# Editing a minibinder against a bacteriophage CI repressor

The target is the bacteriophage CI repressor protein from Campylobacter sp. FOBRC14.

Target sequence: MTKKEFDDTLKRLSLSRQEFCKITGLAYSTVSNWNDEKLPLPSWVDSWLVNYERSSSYDEIKRQILKIECPKNSIILSMADTNEHIIVEKKEPKVGDKVVVMNDAQMSVKEYPAKGEIIGVVVQILKK

Starting binder: GKEDVDKAFRVMKIASRLMKEFGLRLKVAAYDQQDGKLIFLLRDKSGKKKVAVVPTSLSEEEIRRVFEETANQ

In silico complex, binder last:
């Protein structure tokens, strides 16, 4: 990974170089001195950032879900294509409610009444 | 509650590794809190639809067997 890719990835993850150093145990000067010509980034850094992104994404979503205190009749959907988490409640929908429907082995948010099997009434949608 | 969410995320982390190992793509993961289970809507390498059902009480080895069987359907 290039120095530019590294810096862009840190920015995307809202991770400072100082925080990266704190977590990895590297000196700030070591990270600051990396350059593509004479001191290229170690090969493990790319894999480390991929794993960091996965771990921090789960922790953030878990924290948001716990804050809501979901009822026991809820279903929490993790939508791979949109990187969204949708909290629905298993209850009778009313006209105008947002619902998650399953149709042709796909799930989507629709306004009730809607075609397909209704999984539940949307309580909240969490992004990122 | 917190315990239920922790159980779901444990299964999600294990399942994520196993999907990569068995060549399965995740479309939707649904955590049914009342039933204490995760339902995975999946696609194999050829795009064939697969479904895996994982109670959150399963051990890592039991979860592995669910995904292995799902991949071989």
């Amino acid at each position: 990974m290039t120095k530019k890719e590294f810096d862009d990835t840190l920015k995307r993850l809202s991770l400072s170089r100082q925080e990266f150093c704190k977590i990895t145990g590297l000196a700030y000067s070591t990270v600051s001195n990396w350059n593509d010509e004479k001191l290229p980034l170690p090969s493990w850094v790319d894999s480390w950032l991929v794993n960091y992104e996965r771990s921090s994404s789960y922790d953030e979503i878990k924290r948001q879900i716990l804050k809501i205190e979901c009822p026991k009749n809820s279903i929490i959907l993790s939508m791979a294509d949109t990187n969204e988490h949708i909290i629905v409640e298993k209850k009778e929908p009313k006209v105008g409610d947002k619902v998650v429907v399953m149709n042709d082995a796909q799930m989507s948010v629709k306004e009730y009444p809607a075609k397909g099997e209704i999984i539940g009434v949307v309580v909240q949608i969490l992004k990122k | 509650g917190k315990e239920d969410v922790d159980k779901a995320f444990r299964v999600m982390k294990i399942a994520s590794r196993l999907m990569k190992e068995f060549g399965l793509r995740l479309k939707v993961a649904a955590y049914d809190q009342q039933d204490g289970k995760l339902i995975f809507l999946l696609r194999d390498k050829s795009g064939k639809k697969k479904v895996a059902v994982v109670p959150t009480s399963l051990s890592e080895e039991e979860i592995r067997r669910v995904f292995e069987e799902t991949a071989n359907q």

All structures here are predicted, and each edit's effect is inferred from those predictions rather than measured.

## 1. Positions 13, 30 and 32

The first variant changes binder lysine 13 to asparagine, alanine 30 to glutamine and aspartate 32 to glutamate. In the starting design, Lys13 rests against target Tyr58, Ala30 grazes target residues 75 to 77, and Asp32 forms a salt bridge with target Lys90.

The prediction flags a large possible loss of affinity, and the complex cannot be modelled reliably. Glutamine may crowd the space alanine occupied, but the three effects cannot be separated. The starting design remains the parent, the best design so far.

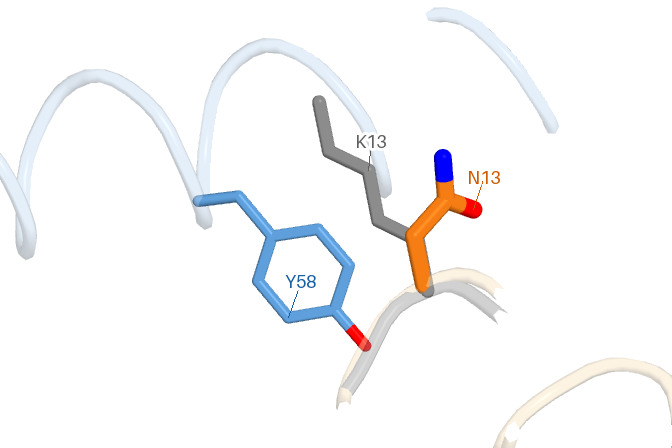
Lysine 13 to asparagine beside target Tyr58, overlaid on the parent's pose, with the old side chain gray, the new one orange and the target blue. Dashes in these pictures mark polar contacts in a single prediction; only those that persist from model to model count as bonds in the text.

## 2. Positions 5, 28 and 33

Binder valine 5 goes to tyrosine, valine 28 to phenylalanine and glutamine 33 to aspartate. Val5 touches target Lys62 and Leu66, Val28 touches target Met79 and Met107, and Gln33 hydrogen-bonds to the backbone of target Pro71.

These edits may render the binder far less potent in the model. No dependable pose emerges. Aromatic rings could be too bulky for either valine site.

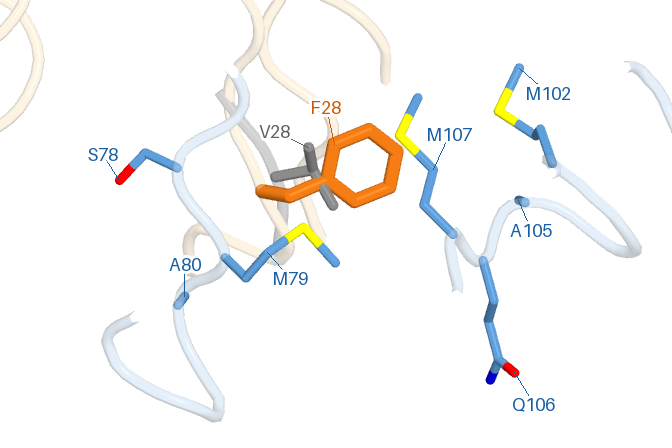
Valine 28 to phenylalanine, overlaid on the parent's pose near target Met79, Met102 and Met107.

## 3. Positions 33, 34 and 43

This variant takes binder glutamine 33 to lysine, glutamine 34 to aspartate and arginine 43 to lysine. The old residues hydrogen-bond to the target backbone at Pro71, Lys72 and Ala105, respectively.

When the trio is examined, predicted binding is diminished. The binder's placement is uncertain, leaving no new contacts to explain why.

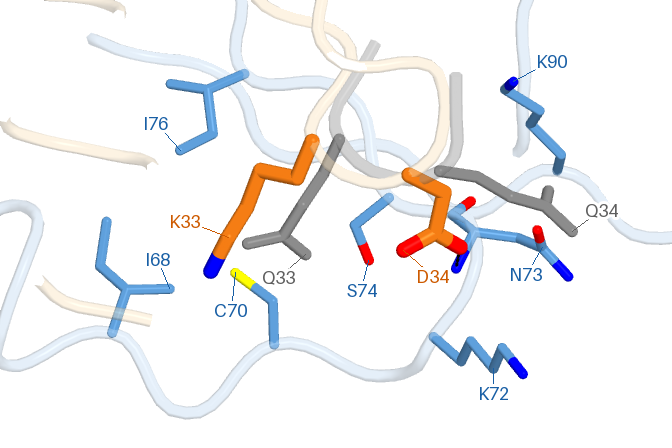
Glutamine 34 to aspartate and glutamine 33 to lysine, near target Cys70, Lys72 and Lys90.

## 4. Positions 5, 13, 26 and 32

The binder edits are valine 5 to leucine, lysine 13 to proline, leucine 26 to tyrosine and aspartate 32 to threonine. On the target, Val5 meets Lys62 and Leu66, Lys13 meets Tyr58, Leu26 brushes Ala80, and Asp32 pairs with Lys90.

Computationally, this variant binds very unfavorably compared with the parent and finds no settled pose. Proline tends to break helices, making it a suspect in the binder's first helix, though threonine also forfeits a charge pair.

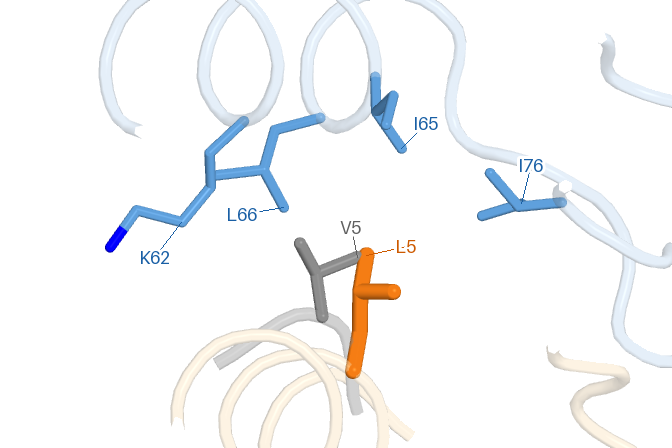
Valine 5 to leucine, overlaid on the parent's pose near target Lys62, Ile65 and Leu66.

## 5. Positions 2, 9 and 16

Along the binder's first helix, lysine 2 goes to leucine, phenylalanine 9 to isoleucine and serine 16 to threonine. Lys2 leans on target Leu66, Phe9 nestles among target Tyr58, Ile61, Lys62 and Ile65, and Ser16 skims target Tyr58.

Taken together, the edits leave predicted binding about the same, so the parent stays. Ile9 no longer reaches the two target isoleucines, while binder Met12 picks up target Tyr58. Losses and gains may roughly cancel.

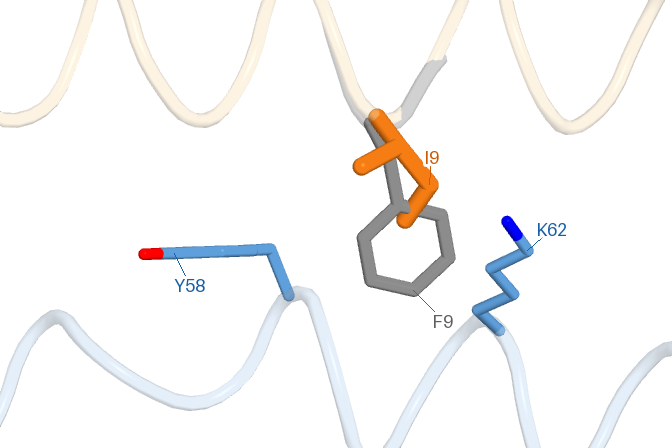
Phenylalanine 9 to isoleucine near target Tyr58 and Lys62, with the parent overlaid on the new pose.

## 6. Position 27

Binder lysine 27 goes to proline. This loop residue makes a backbone hydrogen bond with target Ala80 and a salt bridge with target Asp81.

The flag here is a possible loss of predicted affinity, with no trustworthy pose. Proline removes the charge and stiffens the backbone, and either could be costly in this parent.

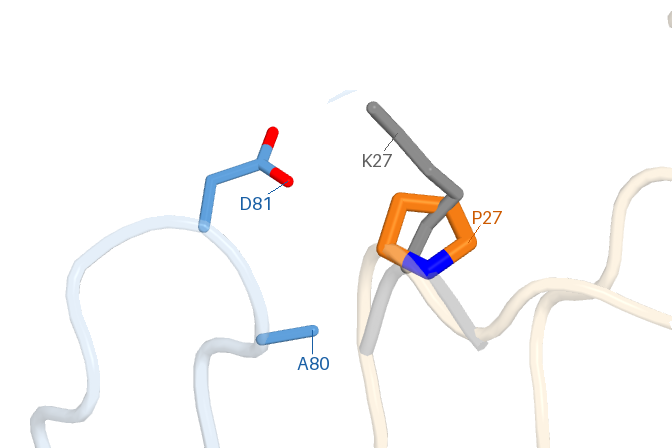
Lysine 27 to proline, overlaid on the parent's pose beside target Ala80 and Asp81.

## 7. Positions 9, 33 and 46

Binder phenylalanine 9 goes to histidine, glutamine 33 to lysine and serine 46 to lysine. Phe9 lies against the target helix from Tyr58 to Ile65, Gln33 bonds to target Pro71, and Ser46 has no stable partner.

The variant is expected to be about as potent as the parent, which is retained. His9 touches only target Leu66, and binder Lys2 and Val5 lose their contacts. Lys33 lies against target Cys70 and hydrogen-bonds to its backbone, perhaps compensating. Its presence here suggests it does not explain variant 3 by itself.

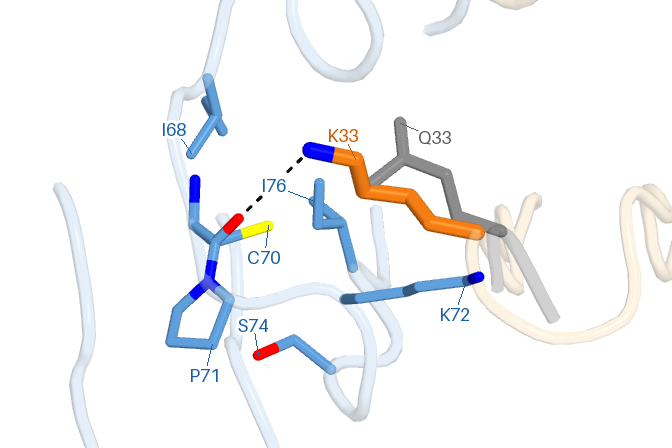
Glutamine 33 to lysine, near target Cys70, Pro71 and Lys72.

## 8. Positions 2, 13 and 32

Next come binder lysine 2 to tyrosine, lysine 13 to asparagine and aspartate 32 to phenylalanine. The old residues engage target Leu66, Tyr58 and Lys90, in that order.

On examination, modelled binding is weakened and the pose is unresolved. Phenylalanine cannot form the salt bridge, which is one plausible cause.

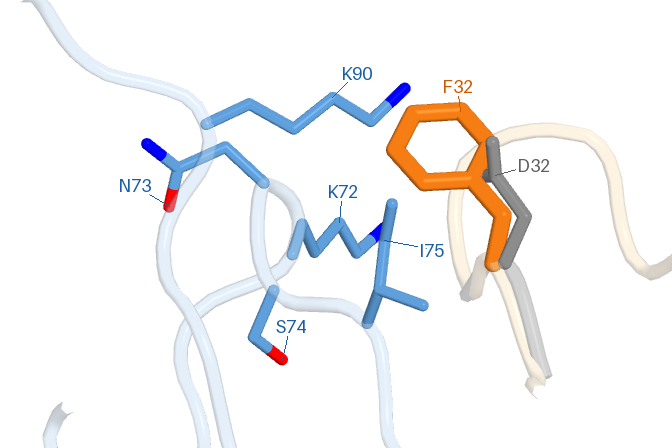
Aspartate 32 to phenylalanine, overlaid on the parent's pose near target Ile75 and Lys90.

## 9. Position 34

Binder glutamine 34 goes to asparagine. Gln34 shares a backbone hydrogen bond with target Lys72.

Computationally, the variant binds unfavorably compared with the parent, and its position on the target is doubtful. Losing one methylene need not break a backbone bond, so the contacts offer no explanation. Variant 3 also shortened this residue, hinting that reach or loop shape matters.

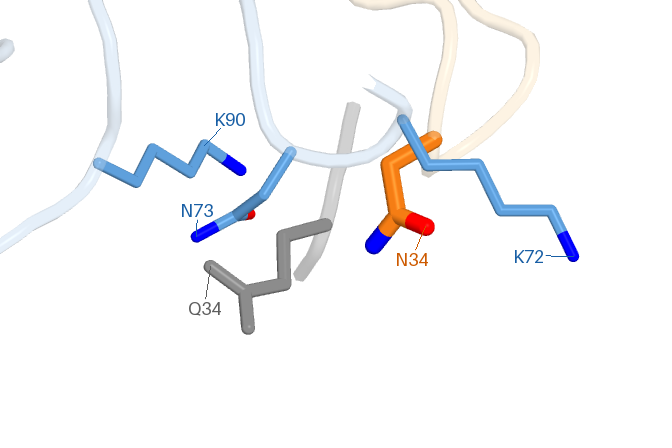
Glutamine 34 to asparagine, near target Lys72, Asn73 and Lys90.

## 10. Position 31

Binder tyrosine 31 goes to phenylalanine. Tyr31, in the first strand, both hydrogen-bonds to target Ile76 through the backbone and presses against it.

This edit helps predicted binding, and the variant becomes the parent. Phe31 keeps both contacts, and binder Gln33 gains a hydrogen bond to target Ser74. A ring without a hydroxyl may suit the nonpolar isoleucine better in this setting.

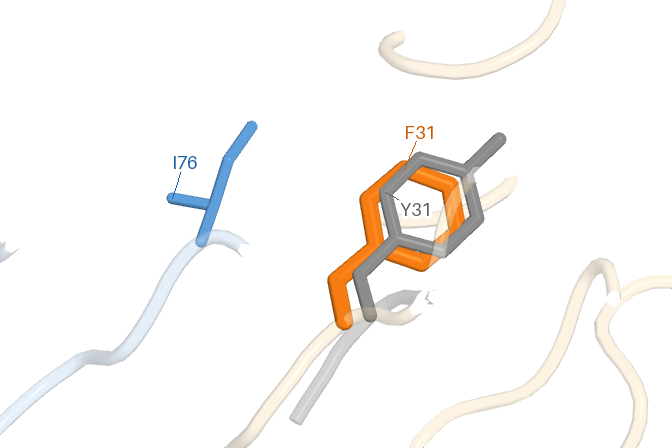
Tyrosine 31 to phenylalanine, beside target Ile76.

## 11. Positions 2, 31 and 32

Binder lysine 2 goes to tryptophan, phenylalanine 31 to valine and aspartate 32 to glutamine. Lys2 contacts target Leu66 and Phe31 target Ile76, while Asp32 touches target Ile75 and pairs with target Lys90.

The model flags a steep possible drop in affinity and gives no credible pose. Removing a ring and a charge from adjacent strand positions may undermine that stretch.

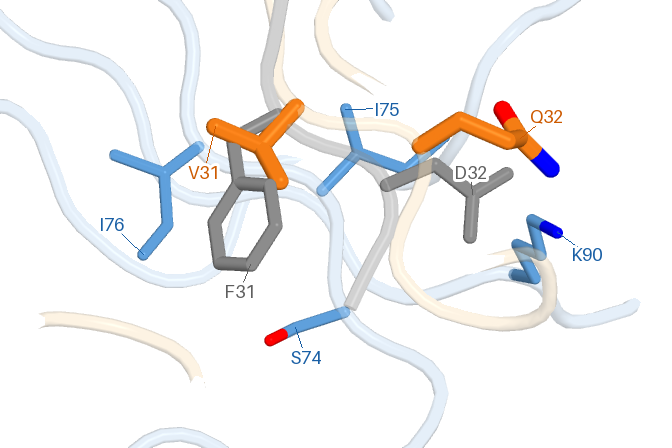
Phenylalanine 31 to valine and aspartate 32 to glutamine, overlaid on the parent's pose near target Ile75, Ile76 and Lys90.

## 12. Positions 9, 12, 26 and 32

The binder edits are phenylalanine 9 to leucine, methionine 12 to valine, leucine 26 to valine and aspartate 32 to glutamate. Phe9 and Met12 share target Tyr58, with Phe9 also reaching Ile61, Lys62 and Ile65. Leu26 grazes target Ala80, and Asp32 meets target Ile75 and Lys90.

These changes may make the binder much less potent, according to a prediction that cannot place it firmly. Three hydrophobic side chains shrink, possibly leaving gaps. Glutamate keeps the charge at 32, but its extra length may fit poorly.

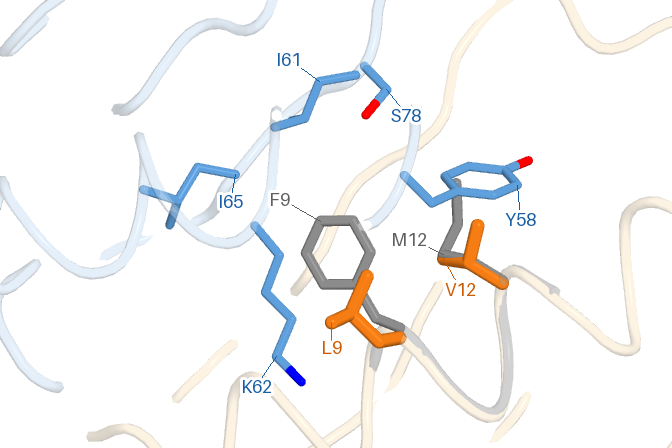
Phenylalanine 9 to leucine and methionine 12 to valine, overlaid on the parent's pose near target Tyr58, Ile61 and Ile65.

## 13. Position 9

Binder phenylalanine 9 goes to tyrosine. The old ring sits among target Tyr58, Ile61, Lys62 and Ile65.

Examined alone, the edit reduces predicted binding. Tyr9 hydrogen-bonds to target Asp59 and leaves both isoleucines, while binder Gln33 and Lys49 lose bonds to the target backbone at Ser74 and Asp104. In this parent, the hydroxyl seems to draw the ring away from its hydrophobic seat.

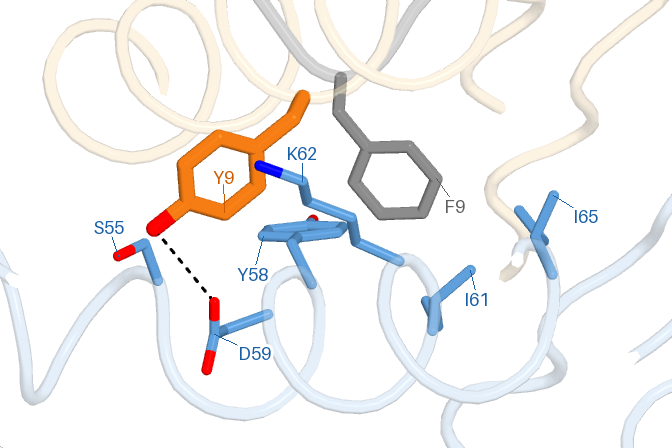
Phenylalanine 9 to tyrosine, near target Tyr58, Asp59, Ile61 and Ile65.

## 14. Positions 13, 33 and 38

Binder lysine 13 goes to threonine, glutamine 33 to phenylalanine and leucine 38 to asparagine. Lys13 touches target Tyr58 and pairs with target Asp59, Gln33 hydrogen-bonds to target Pro71 and Ser74, and Leu38 makes no lasting target contact.

Computationally, the variant binds favorably compared with the parent and replaces it. Phe33 settles against target Ile76, while Thr13 and Asn38 hold no consistent contact. An unfavorable approach between binder Lys20 and target Arg54, both positive, also disappears. The added hydrophobic contact may contribute, but no edit is isolated.

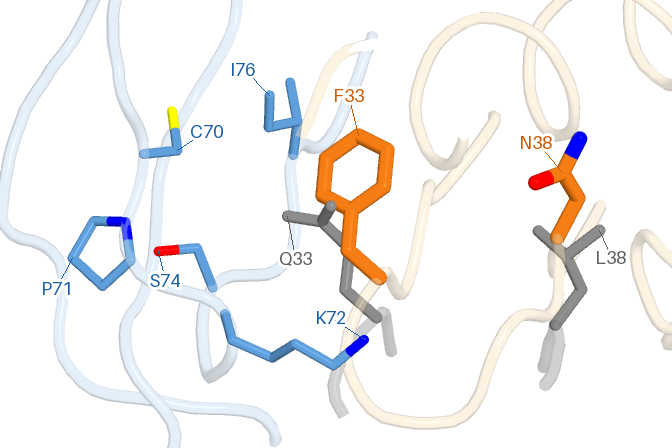
Glutamine 33 to phenylalanine and leucine 38 to asparagine, with target Cys70, Ser74 and Ile76.

## 15. Position 33

Binder phenylalanine 33, which contacts target Ile76, goes to tryptophan.

The swap helps modelled binding and is carried forward. Trp33 spans target Ile65, Ser74 and Ile76 and makes a backbone hydrogen bond with Ser74. Binder Gln34 also reaches target Lys90. The larger ring probably covers more of the nonpolar surface between the target's helix and strand.

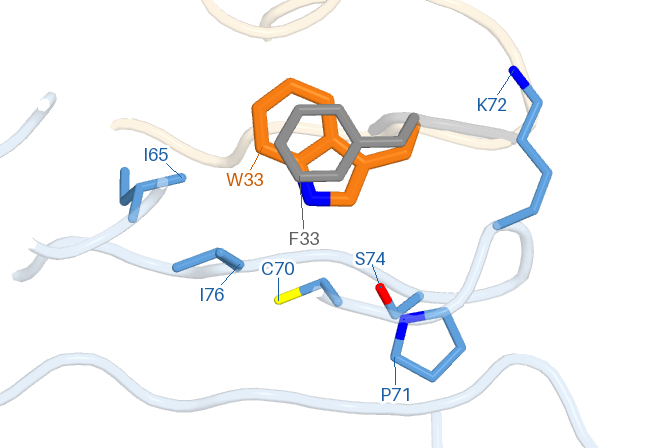
Phenylalanine 33 to tryptophan, near target Ile65, Ser74 and Ile76.

## 16. Positions 9, 27 and 33

Binder phenylalanine 9 goes to tyrosine, lysine 27 to proline and tryptophan 33 to phenylalanine. On the target, Phe9 covers Tyr58, Ile61, Lys62 and Ile65, Lys27 bonds to Ala80 and Asp81, and Trp33 covers Ile65, Ser74 and Ile76.

The prediction flags a large possible affinity loss. Tyr9 keeps only target Tyr58 and Lys62, Pro27 keeps the backbone bond but loses the salt bridge, and Phe33 trades target Ile65 for Cys70 and Lys72. Binder Phe31 also stops packing against target Ile76. Thinner hydrophobic coverage is a likely cause.

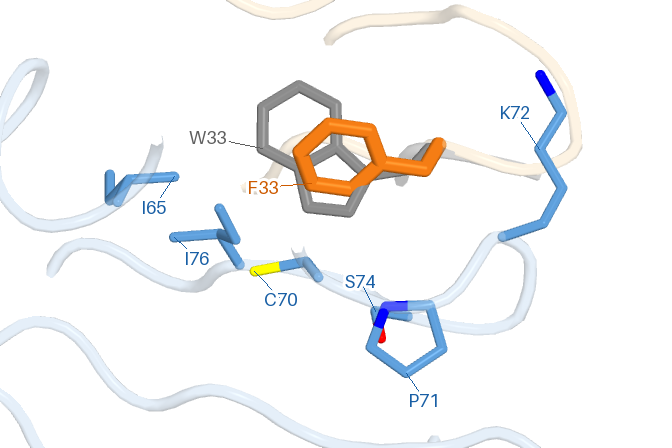
Tryptophan 33 to phenylalanine, near target Ile65, Cys70, Lys72 and Ile76.

## 17. Positions 9, 19, 27 and 33

This variant combines binder phenylalanine 9 to tyrosine, methionine 19 to alanine, lysine 27 to proline and tryptophan 33 to phenylalanine. The parent's contacts are as just described, and Met19 has no regular target partner.

The set may render the binder more potent, the model indicates, and it becomes the parent. Tyr9 now keeps all four helix contacts, adds target Ile76 and His85, and hydrogen-bonds to His85. Pro27 and Phe33 make the same contacts as in variant 16.

Only Ala19 separates the two variants, so it accounts for the reversal, despite having no steady target contact itself. Perhaps the smaller side chain lets the binder's helix shift and seat Tyr9 more deeply.

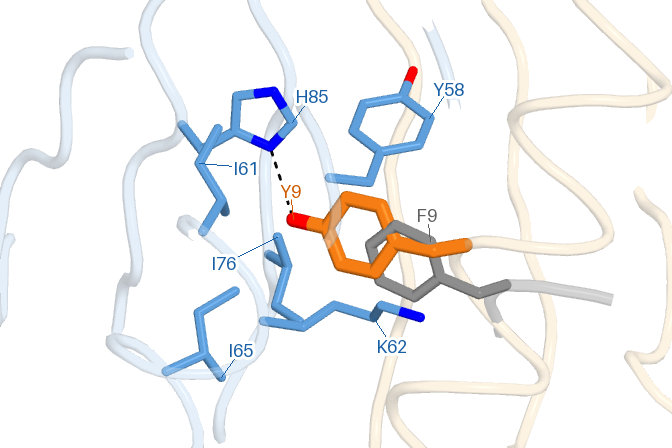
Phenylalanine 9 to tyrosine, among target Tyr58, Ile61, Lys62, Ile65, Ile76 and His85.

## 18. Positions 31, 43, 46 and 49

Binder phenylalanine 31 goes to tyrosine, arginine 43 to lysine, serine 46 to asparagine and lysine 49 to arginine. Phe31 holds target Ile76, Arg43 skims target residues 104 to 106, and Ser46 has no fixed contact. Lys49 pairs with target Asp104 and touches target Ala105.

Examined together, these edits leave predicted binding essentially unaffected, and the parent stays. Tyr31 keeps the Ile76 contacts and Arg49 the salt bridge. Phenylalanine's advantage in variant 10 may depend on context, or be offset here.

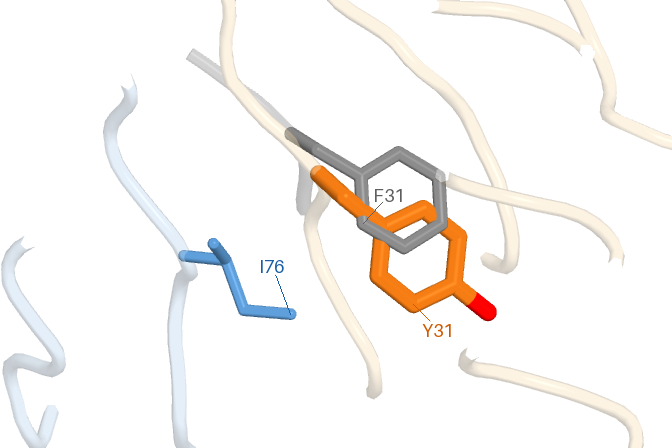
Phenylalanine 31 to tyrosine, beside target Ile76.

## What the target wants from a binder

The best design is variant 17, with a confidently modelled interface and far better predicted binding than the start. It carries Tyr9, Thr13, Ala19, Pro27, Phe31, Phe33 and Asn38.

Final binder: GKEDVDKAYRVMTIASRLAKEFGLRLPVAAFDFQDGKNIFLLRDKSGKKKVAVVPTSLSEEEIRRVFEETANQ

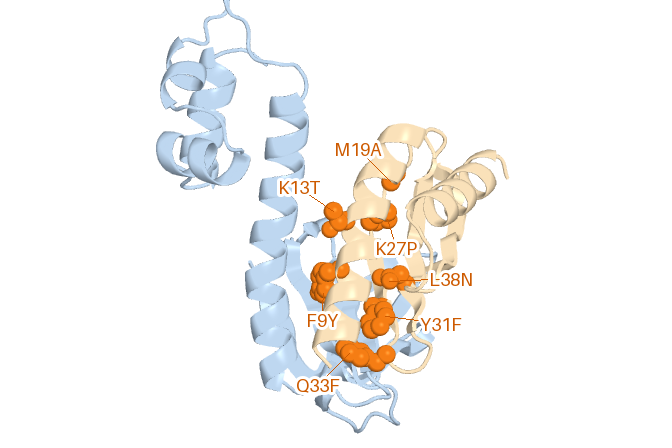
The final complex, with the target pale blue, the binder pale orange and side chains that differ from the start as orange spheres.

The predictions favor a binder that pairs with a target strand, with binder residues 27, 29, 31, 33 and 34 making backbone hydrogen bonds to target Ala80, Ser78, Ile76, Ser74 and Lys72. Along this stretch they favor aromatic rings at 31 and 33 against target Ile76, a compact valine at 28 against target Met79 and Met107, and glutamine at 34. Binder Asp32 pairs with target Lys90; every variant replacing it fares worse, although always alongside other edits.

On the binder's helix, the best designs keep Val5 and Met12 and an aromatic ring at 9 that reaches target Ile61 and Ile65. Salt bridges from binder Asp6 to target Lys62, and from position 49 to target Asp104, complete the interface, with lysine or arginine serving at 49.

The predictions argue against shortening binder Gln34 and, less directly, against rings at 5 or 28 and proline at 13. Tyr9 and Pro27 each hurt when introduced alone, and are favored only in the combination that includes Ala19.